# Reading mutations in a nanobody against a DUF3240 protein

Target, a DUF3240 domain-containing protein from Gammaproteobacteria (possibly a single domain of it): MRTLLMINIPPTLEEDMVDYLLALDDVDGFTTFAVNGHGEGSYANVAEQVSGHRRRIHFEVLVEPGTVGTVIAGLANQVGKGIHYWYLPVSGFGQT

Starting binder, a 112-residue nanobody (VHH): EVQLVESGGGLVQAGGSLRLSCVASGIQMNPKSNAWYRQPPGNERDWVATIYGSNTVYADSVKGRFTVSRDNAKNTLYLQMNSLEPEDTATYYCWDHKYKIWGQGTLVTVSS

Predicted complex (target, then binder):
Amino acid sequence: MRTLLMINIPPTLEEDMVDYLLALDDVDGFTTFAVNGHGEGSYANVAEQVSGHRRRIHFEVLVEPGTVGTVIAGLANQVGKGIHYWYLPVSGFGQT
Amino acid sequence: EVQLVESGGGLVQAGGSLRLSCVASGIQMNPKSNAWYRQPPGNERDWVATIYGSNTVYADSVKGRFTVSRDNAKNTLYLQMNSLEPEDTATYYCWDHKYKIWGQGTLVTVSS
């Protein structure tokens, strides 16, 4: 059984997030993609103020269920506060 | 030889409180990360709370009602559960991240 942990951060935290995740023995790897955030958040810079949407980096981390809490618990001190995350159970995963 | 043993579960009415304990034997609990998870009847095991170093974090559904703590001298992890709701009914499991082990679980039943 695996859990998909999704974490959404401003780009300024990207290096710290990558370093944090790579330092965890229980995270085999993760995928990132750049996205635009929409909604009620504060804008981080002039470009976001002009465009009306927030630049974000989205992380997908496939972990064992027991690892979810450990990853989340370290975020505030190792990466930053106010980080949004959510998680879903994965019905299957594999590799050829 | 290496195991986690939960205790303190039982039947409680909604609004009540319980305190769960998890005693480690054969190991020293990981000072970085220990956690509580729960498995509601017919559902997957869900994260409840983690103590990571001196930090505590909680799932949204229990925030403000549950408190995780750890007594390293007694090699024991605790979960104080207040304002219990029927939706809190589950088997509660202790987790040690360093050794990747689960306890046997303790059943909590919250009646309305």
């Amino acid at each position: 059984m695996r859990t998909l942990l999704m974490i959404n951060i401003p780009p300024t935290l990207e290096e710290d997030m990558v370093d944090y995740l790579l330092a965890l023995d229980d995270v085999d790897g993760f995928t990132t993609f750049a996205v635009n955030g929409h909604g009620e958040g504060s804008y981080a810079n002039v470009a976001e103020q002009v465009s009306g949407h927030r630049r974000r980096i989205h992380f997908e981390v496939l972990v064992e269920p027991g690892t979810v809490g450990t990853v989340i618990a370290g975020l505030a001190n190792q990466v930053g506060k106010g980080i949004h995350y959510w998680y879903l159970p994965v019905s299957g995963f594999g590799q050829t | 030889e290496v195991q986690l043993v939960e205790s303190g579960g039982g039947l409680v009415q909604a609004g009540g409180s319980l305190r769960l304990s998890c005693v480690a034997s054969g190991i020293q609990m990981n000072p970085k990360s220990n956690a509580w998870y729960r498995q509601p009847p017919g559902n997957e095991r869900d994260w409840v709370a983690t103590i990571y170093g001196s930090n505590t974090v909680y799932a949204d559904s229990v925030k403000g009602r549950f408190t995780v703590s750890r007594d390293n001298a007694k090699n024991t992890l605790y979960l104080q559960m207040n304002s219990l709701e029927p939706e809190d009914t589950a088997t509660y499991y202790c987790w040690d991240h360093k050794y990747k082990i689960w306890g046997q679980g303790t059943l909590v039943t919250v009646s309305s």

The site centers on the target's helical stretch from P65 to N77, flanked by loop residues such as D26 and E64 and strand residues Y85, Y87 and P89. The nanobody covers it with CDR residues and framework Y37, W47 and W102. Numbering is sequential along each chain, with no antibody scheme, and every mutation is in the binder. All structures and binding effects here are computed predictions, not lab measurements.

## Y52K

Binder Y52, in CDR2, lies against T70, A73 and G74 on the target helix. With lysine here, predicted binding is reduced, and the starting design stays. The mutant cannot be placed reliably on the target, so we can only infer that a long, positively charged side chain suits this mostly nonpolar patch poorly.

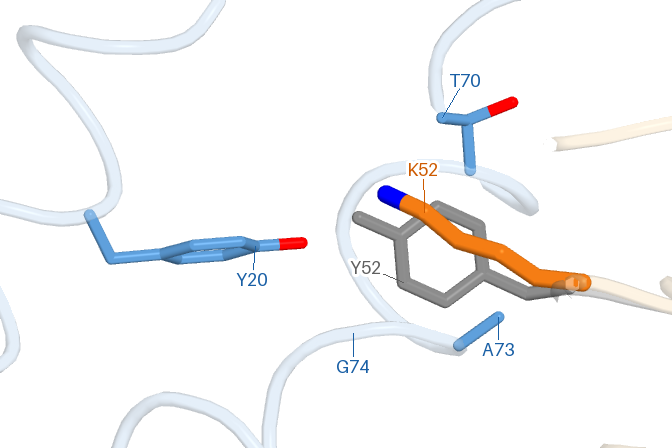
Y52K overlaid on the earlier pose near target T70, A73 and G74, with the old side chain gray, the new one orange and target residues blue. The close-ups each come from a single predicted structure, whose polar contacts are dashed; some don't hold up in repeat predictions, and the text doesn't count them.

## T50R

T50, also in CDR2, rests on target G69. The arginine mutant ranks lower than the starting design and yields no trustworthy pose. Glycine lets a partner come very close to a helix, so there may be little room for a long, charged replacement.

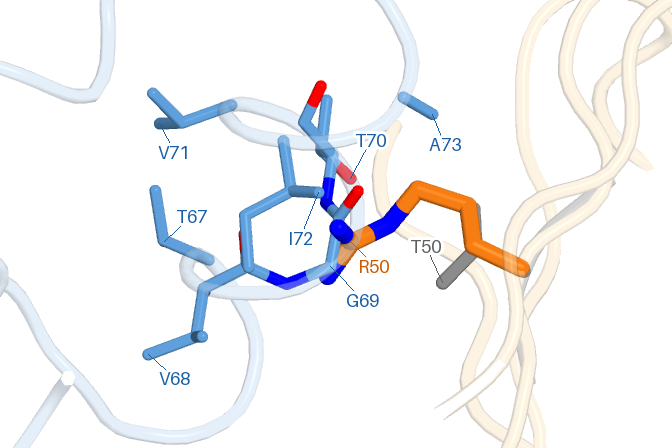
T50R overlaid on the earlier pose, with target residues T67 through A73.

## H97N

In CDR3, H97 hydrogen bonds to target D26 and fits against D26, T67 and T70. Asparagine leaves predicted binding essentially unchanged and is not kept. N97 hydrogen bonds to D26 and T67 but loses the packing, which may amount to an even trade.

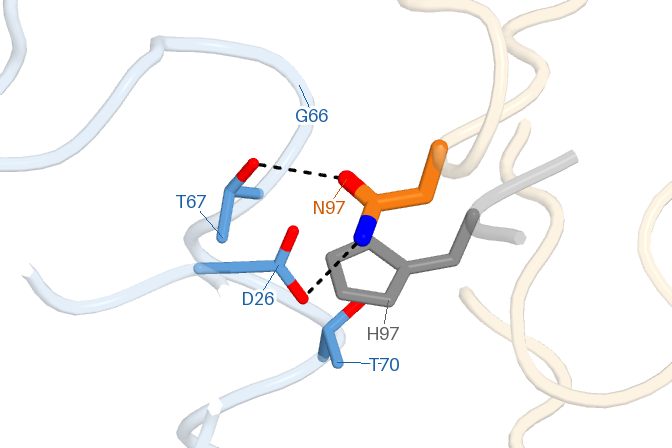
H97N beside target D26, G66, T67 and T70.

## Y52S

This mutation swaps the CDR2 ring covering target T70, A73 and G74 for a small hydroxyl side chain. The mutant ranks about level with the starting design, which stays. S52 only grazes A73, so the ring's packing appears dispensable. Lysine's problem was therefore probably what it added, more than what it removed.

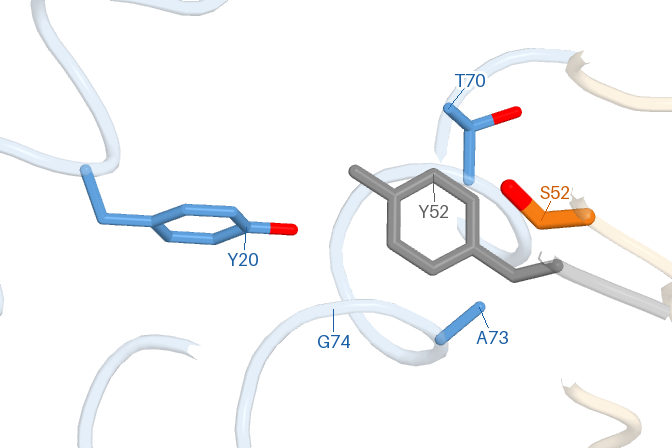
Y52S beside target Y20, T70, A73 and G74.

## N55F

N55 sits in CDR2, in faint contact with target A73 and N77. Phenylalanine is disfavored by the calculation and is dropped. With no dependable pose the cause is uncertain, but a bulky ring that cannot hydrogen bond seems a poor partner for the amide of N77.

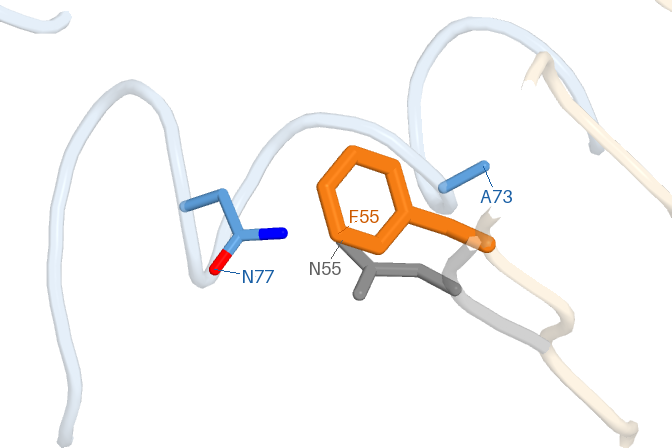
N55F beside target A73 and N77.

## H97E

Glutamate replaces the CDR3 histidine that hydrogen bonds to target D26 and contacts T67 and T70. Predicted binding is improved, and this becomes the best design so far.

E97 keeps the packing against all of those residues and hydrogen bonds to the hydroxyls' host residues, T67 and T70. Elsewhere, framework D46 gains a hydrogen bond to target Y87. Placing a carboxylate near D26 should cost something, since like charges repel, but the new bonds apparently outweigh it.

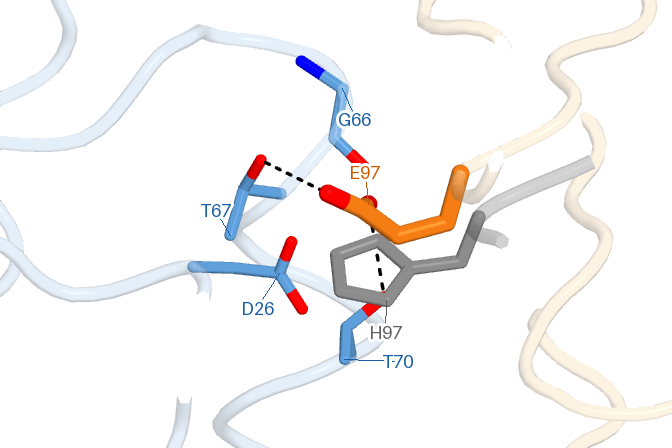
H97E beside target D26, G66, T67 and T70.

## E97Y

Tyrosine now replaces the glutamate bonded to target T67 and T70. The mutant is predicted to bind much worse, so E97 stays. No reliable complex emerges. A rigid ring probably cannot reproduce the way the carboxylate accepts hydrogen bonds from the threonines.

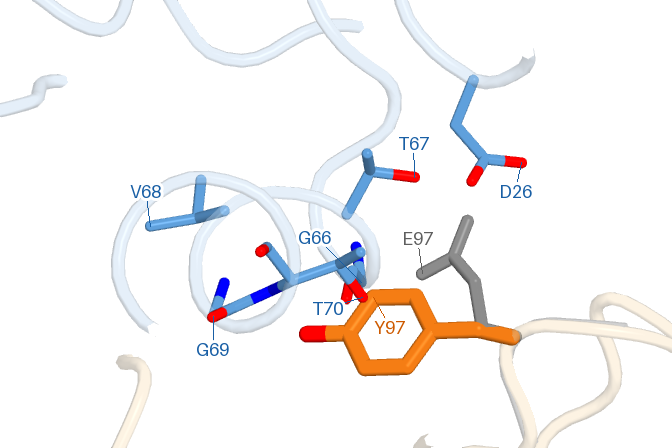
E97Y overlaid on the earlier pose, with target D26 and G66 through T70.

## N55D

On the E97 background, aspartate replaces the CDR2 asparagine that brushes target A73 and N77. The calculation favors this mutant, and the best design so far now carries E97 and D55. D55 forms a hydrogen bond to N77. Aspartate is nearly the same shape as asparagine but a stronger acceptor, which plausibly turns a loose contact into a useful one.

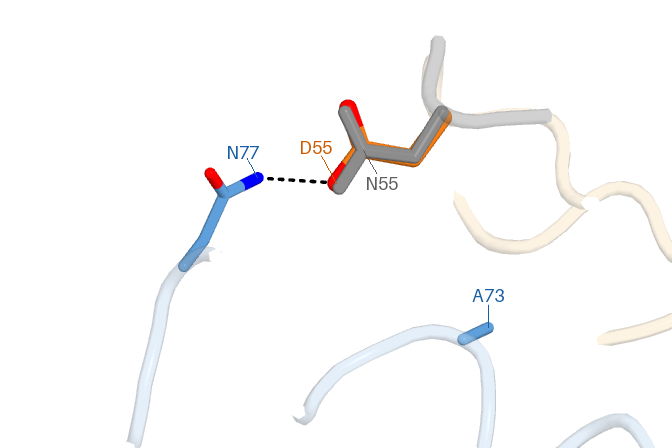
N55D beside target A73 and N77.

## K100Y

K100, in CDR3, makes a salt bridge with target D26. Tyrosine ranks lower, so the lysine stays. Y100 still hydrogen bonds to D26 and leans against it, but it is neutral. The positive charge likely matters, especially with binder E97 so near D26.

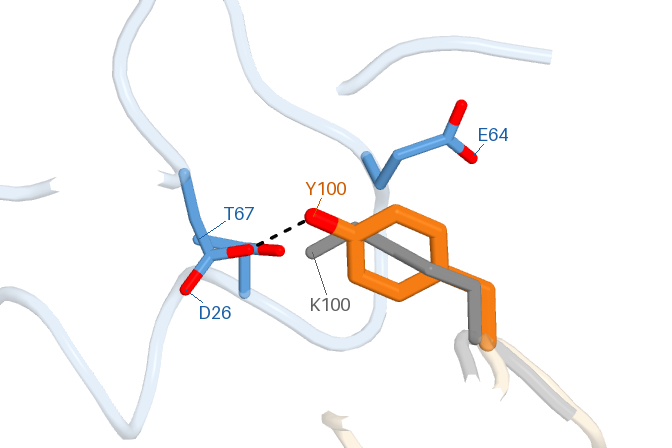
K100Y beside target D26, E64 and T67.

## E97Y with D55 present

The same tyrosine substitution, removing the glutamate's bonds to target T67 and T70, is made in the design containing D55. Predicted binding is reduced, and E97 is retained.

This time there is a pose to inspect. Y97 touches D26 and T70 without hydrogen bonding to either threonine. The binder also loses the K32 salt bridge to D26, the D46 bond to Y87 and the W47 contact with Y85. Added packing from binder T50, Y52 and K100 evidently does not compensate.

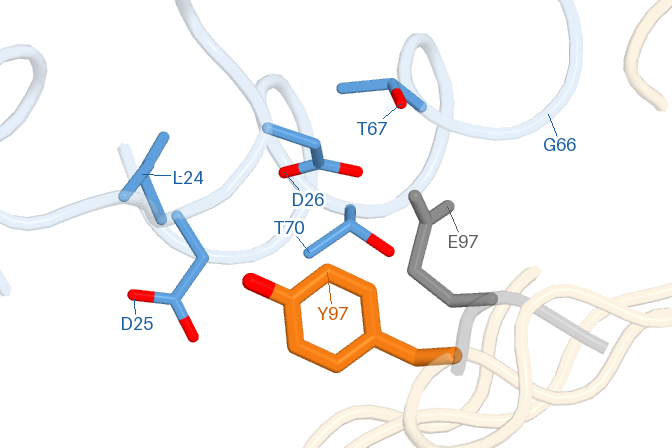
E97Y beside target L24, D25, D26, G66, T67 and T70.

## W95R

W95, in CDR3, lies over target G66 and hydrogen bonds to its backbone. Arginine is strongly disfavored by the calculation and is discarded. R95 still reaches G66 but lacks the backbone bond. The binder's K32 salt bridge and some packing from W47 and E97 also go, although T50 and Y52 gain contacts. A flat indole probably covers the exposed backbone of a glycine better than a flexible, charged chain can.

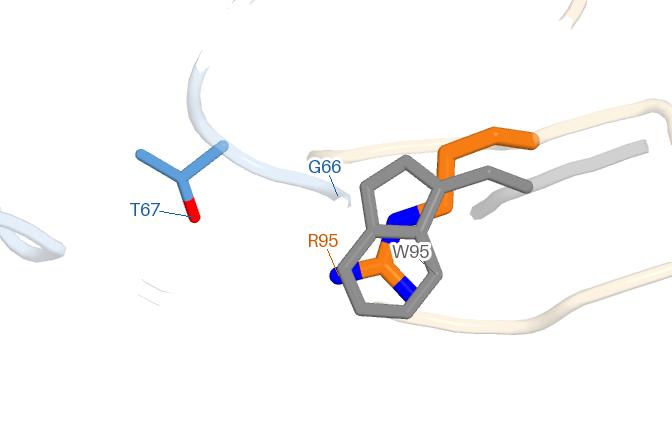
W95R beside target G66 and T67.

## V57L

V57, in CDR2, sits against target A73. Leucine adds just one carbon, and the mutant ranks far below the best design so far. L57 contacts I72 instead, while framework W47 loses its own contact with I72. The longer side chain may be displacing its neighbor, so valine stays.

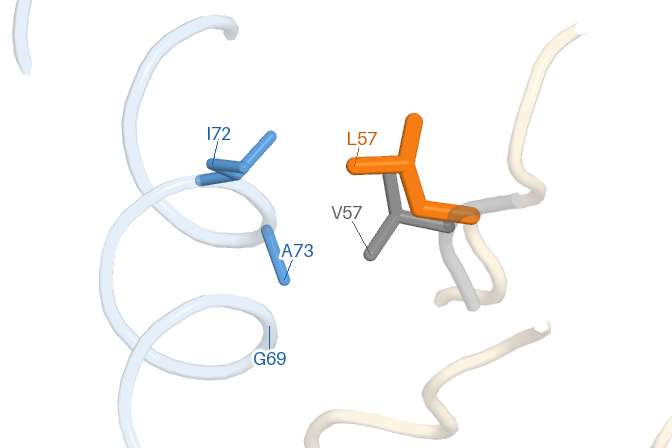
V57L beside target G69, I72 and A73.

## E97D

Aspartate shortens the acidic CDR3 side chain that lies against target D26, T67 and T70. This mutant is predicted to bind worse and is not kept.

D97 still hydrogen bonds to both threonines and still sits near the like charge of D26, but its packing is gone. Binder K100 gains a bond to T67, while Y37 loses one to the G69 backbone. Glutamate's extra methylene seems to allow both hydrogen bonding and a snug fit.

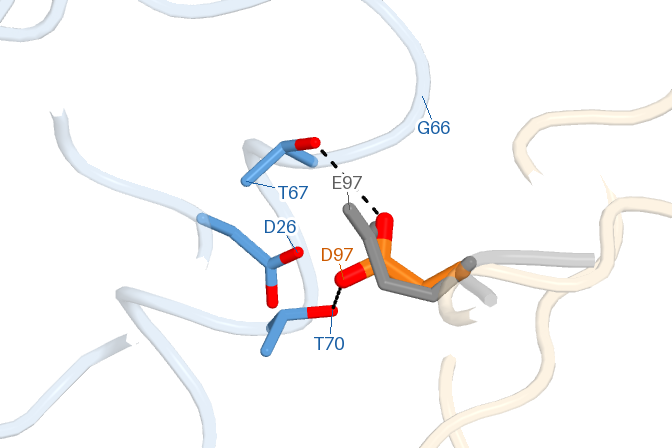
E97D beside target D26, G66, T67 and T70.

## S33K

S33, in CDR1, touches target T70 and hydrogen bonds to it. With lysine, predicted binding is sharply reduced, so serine stays. The calculation finds no convincing placement for the mutant. Most likely the space against the helix is too tight for a long, charged side chain.

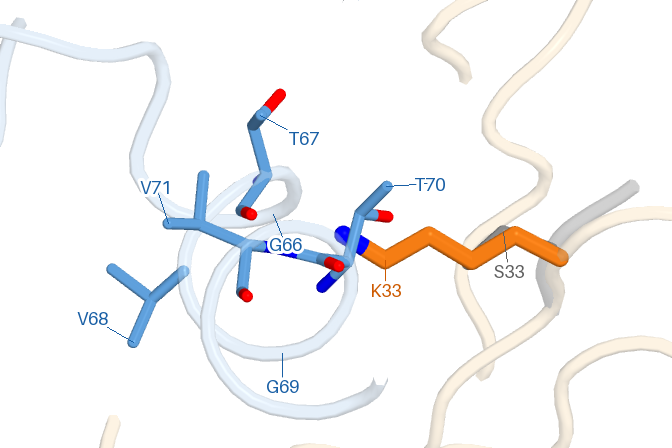
S33K overlaid on the earlier pose, with target G66 through V71.

## K100N

A short, neutral amide replaces the CDR3 lysine paired with target D26. The mutant ranks much lower and is dropped. N100 no longer reaches D26 and only skims E64. Binder K32, Y37 and D46 lose polar contacts too, while V57 picks up G69. Together with K100Y, this suggests that the position needs both reach and positive charge.

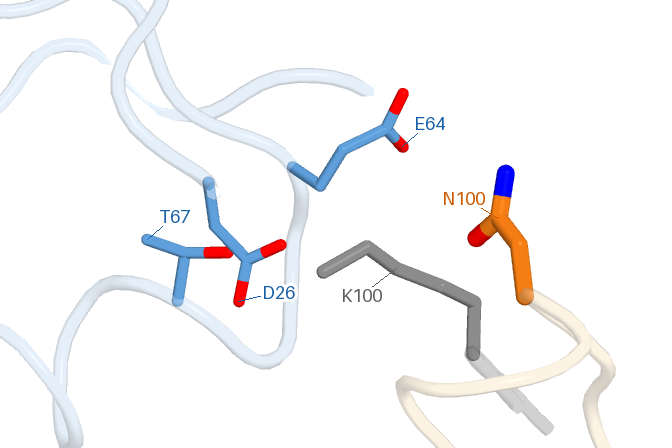
K100N beside target D26, E64 and T67.

## T50E

Here glutamate replaces the CDR2 threonine over target G69. It is predicted to bind far worse, with no credible pose, and T50 stays. Long side chains of either charge are now disfavored here, which points to crowding or the cost of burying a charge, whatever its sign.

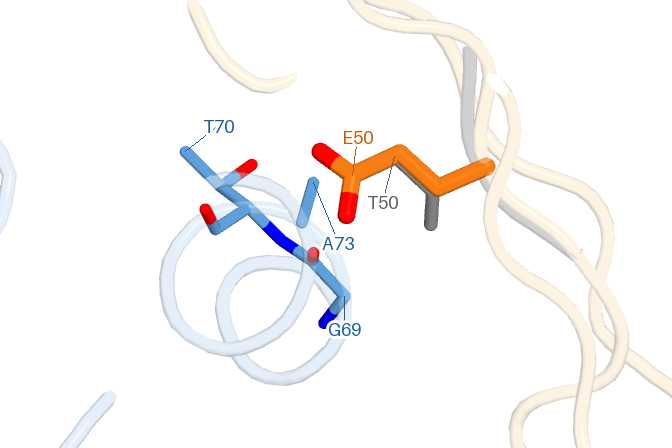
T50E overlaid on the earlier pose, with target G69, T70 and A73.

## Y58E

Y58, in CDR2, has only a glancing contact with target Y85. Glutamate ranks higher, and joins E97 and D55 in the best design so far. E58 makes no consistent contact with the target, and the binder loses packing between W47 and Y87 and between Y52 and A73. The contacts do not explain this gain.

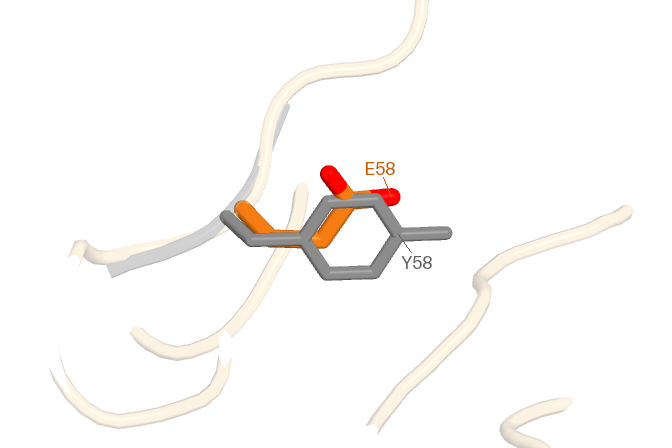
Y58E, with no target residue near enough to be drawn.

## S33A

Alanine removes the CDR1 hydroxyl that hydrogen bonds to target T70. Predicted binding is about the same, and serine is retained. A33 still fits against T70 without the bond. Read alongside S33K, this suggests that small size matters more than the hydroxyl.

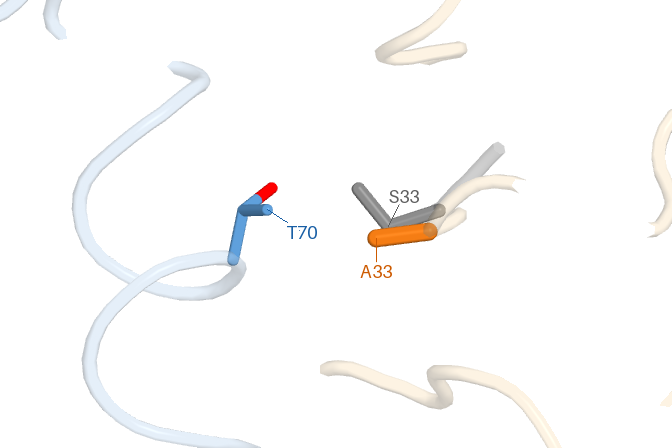
S33A beside target T70.

## The resulting design

The best design overall carries N55D, Y58E and H97E: EVQLVESGGGLVQAGGSLRLSCVASGIQMNPKSNAWYRQPPGNERDWVATIYGSDTVEADSVKGRFTVSRDNAKNTLYLQMNSLEPEDTATYYCWDEKYKIWGQGTLVTVSS

It ranks far above the starting nanobody, though confidence in its predicted interface is only moderate.

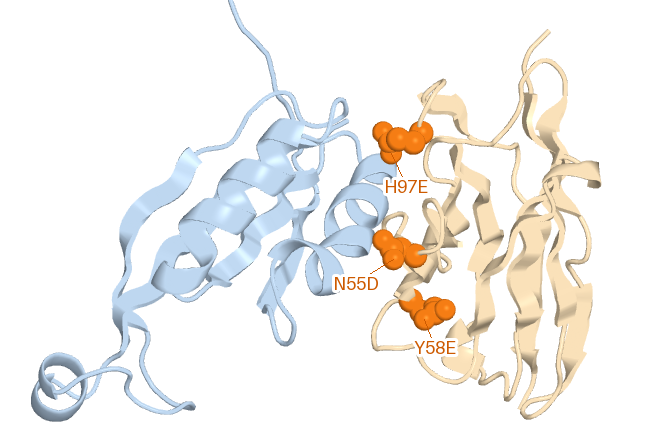
The whole final complex, with the target pale blue, the binder pale orange and side chains that differ from the start as orange spheres.

## What this target wants from a binder

The predictions favor a close fit along the target helix. Binder W95 and Y37 cover the region around G66 and hydrogen bond to its backbone, with W102 alongside and W47 against G69, I72 and Y85. Of these aromatics, only W95 was tested, and arginine is a poor substitute. Binder positions 33, 50 and 57 do best with compact side chains: serine or alanine, threonine, and valine respectively. Position 52 accepts tyrosine or serine.

Polar contacts need the appropriate length as well as charge. The calculation favors glutamate at binder 97 for target T67 and T70, lysine at 100 for target D26, and aspartate at 55 for target N77. Binder K32 also pairs with D26 in the final model. Glutamate at 58 is favored for reasons that remain unclear.

The predictions argue against long, charged side chains facing the helix at 33, 50 and 52, against the bulky rings tried at 55 and 97, against lengthening V57, and against giving up the positive charge at 100.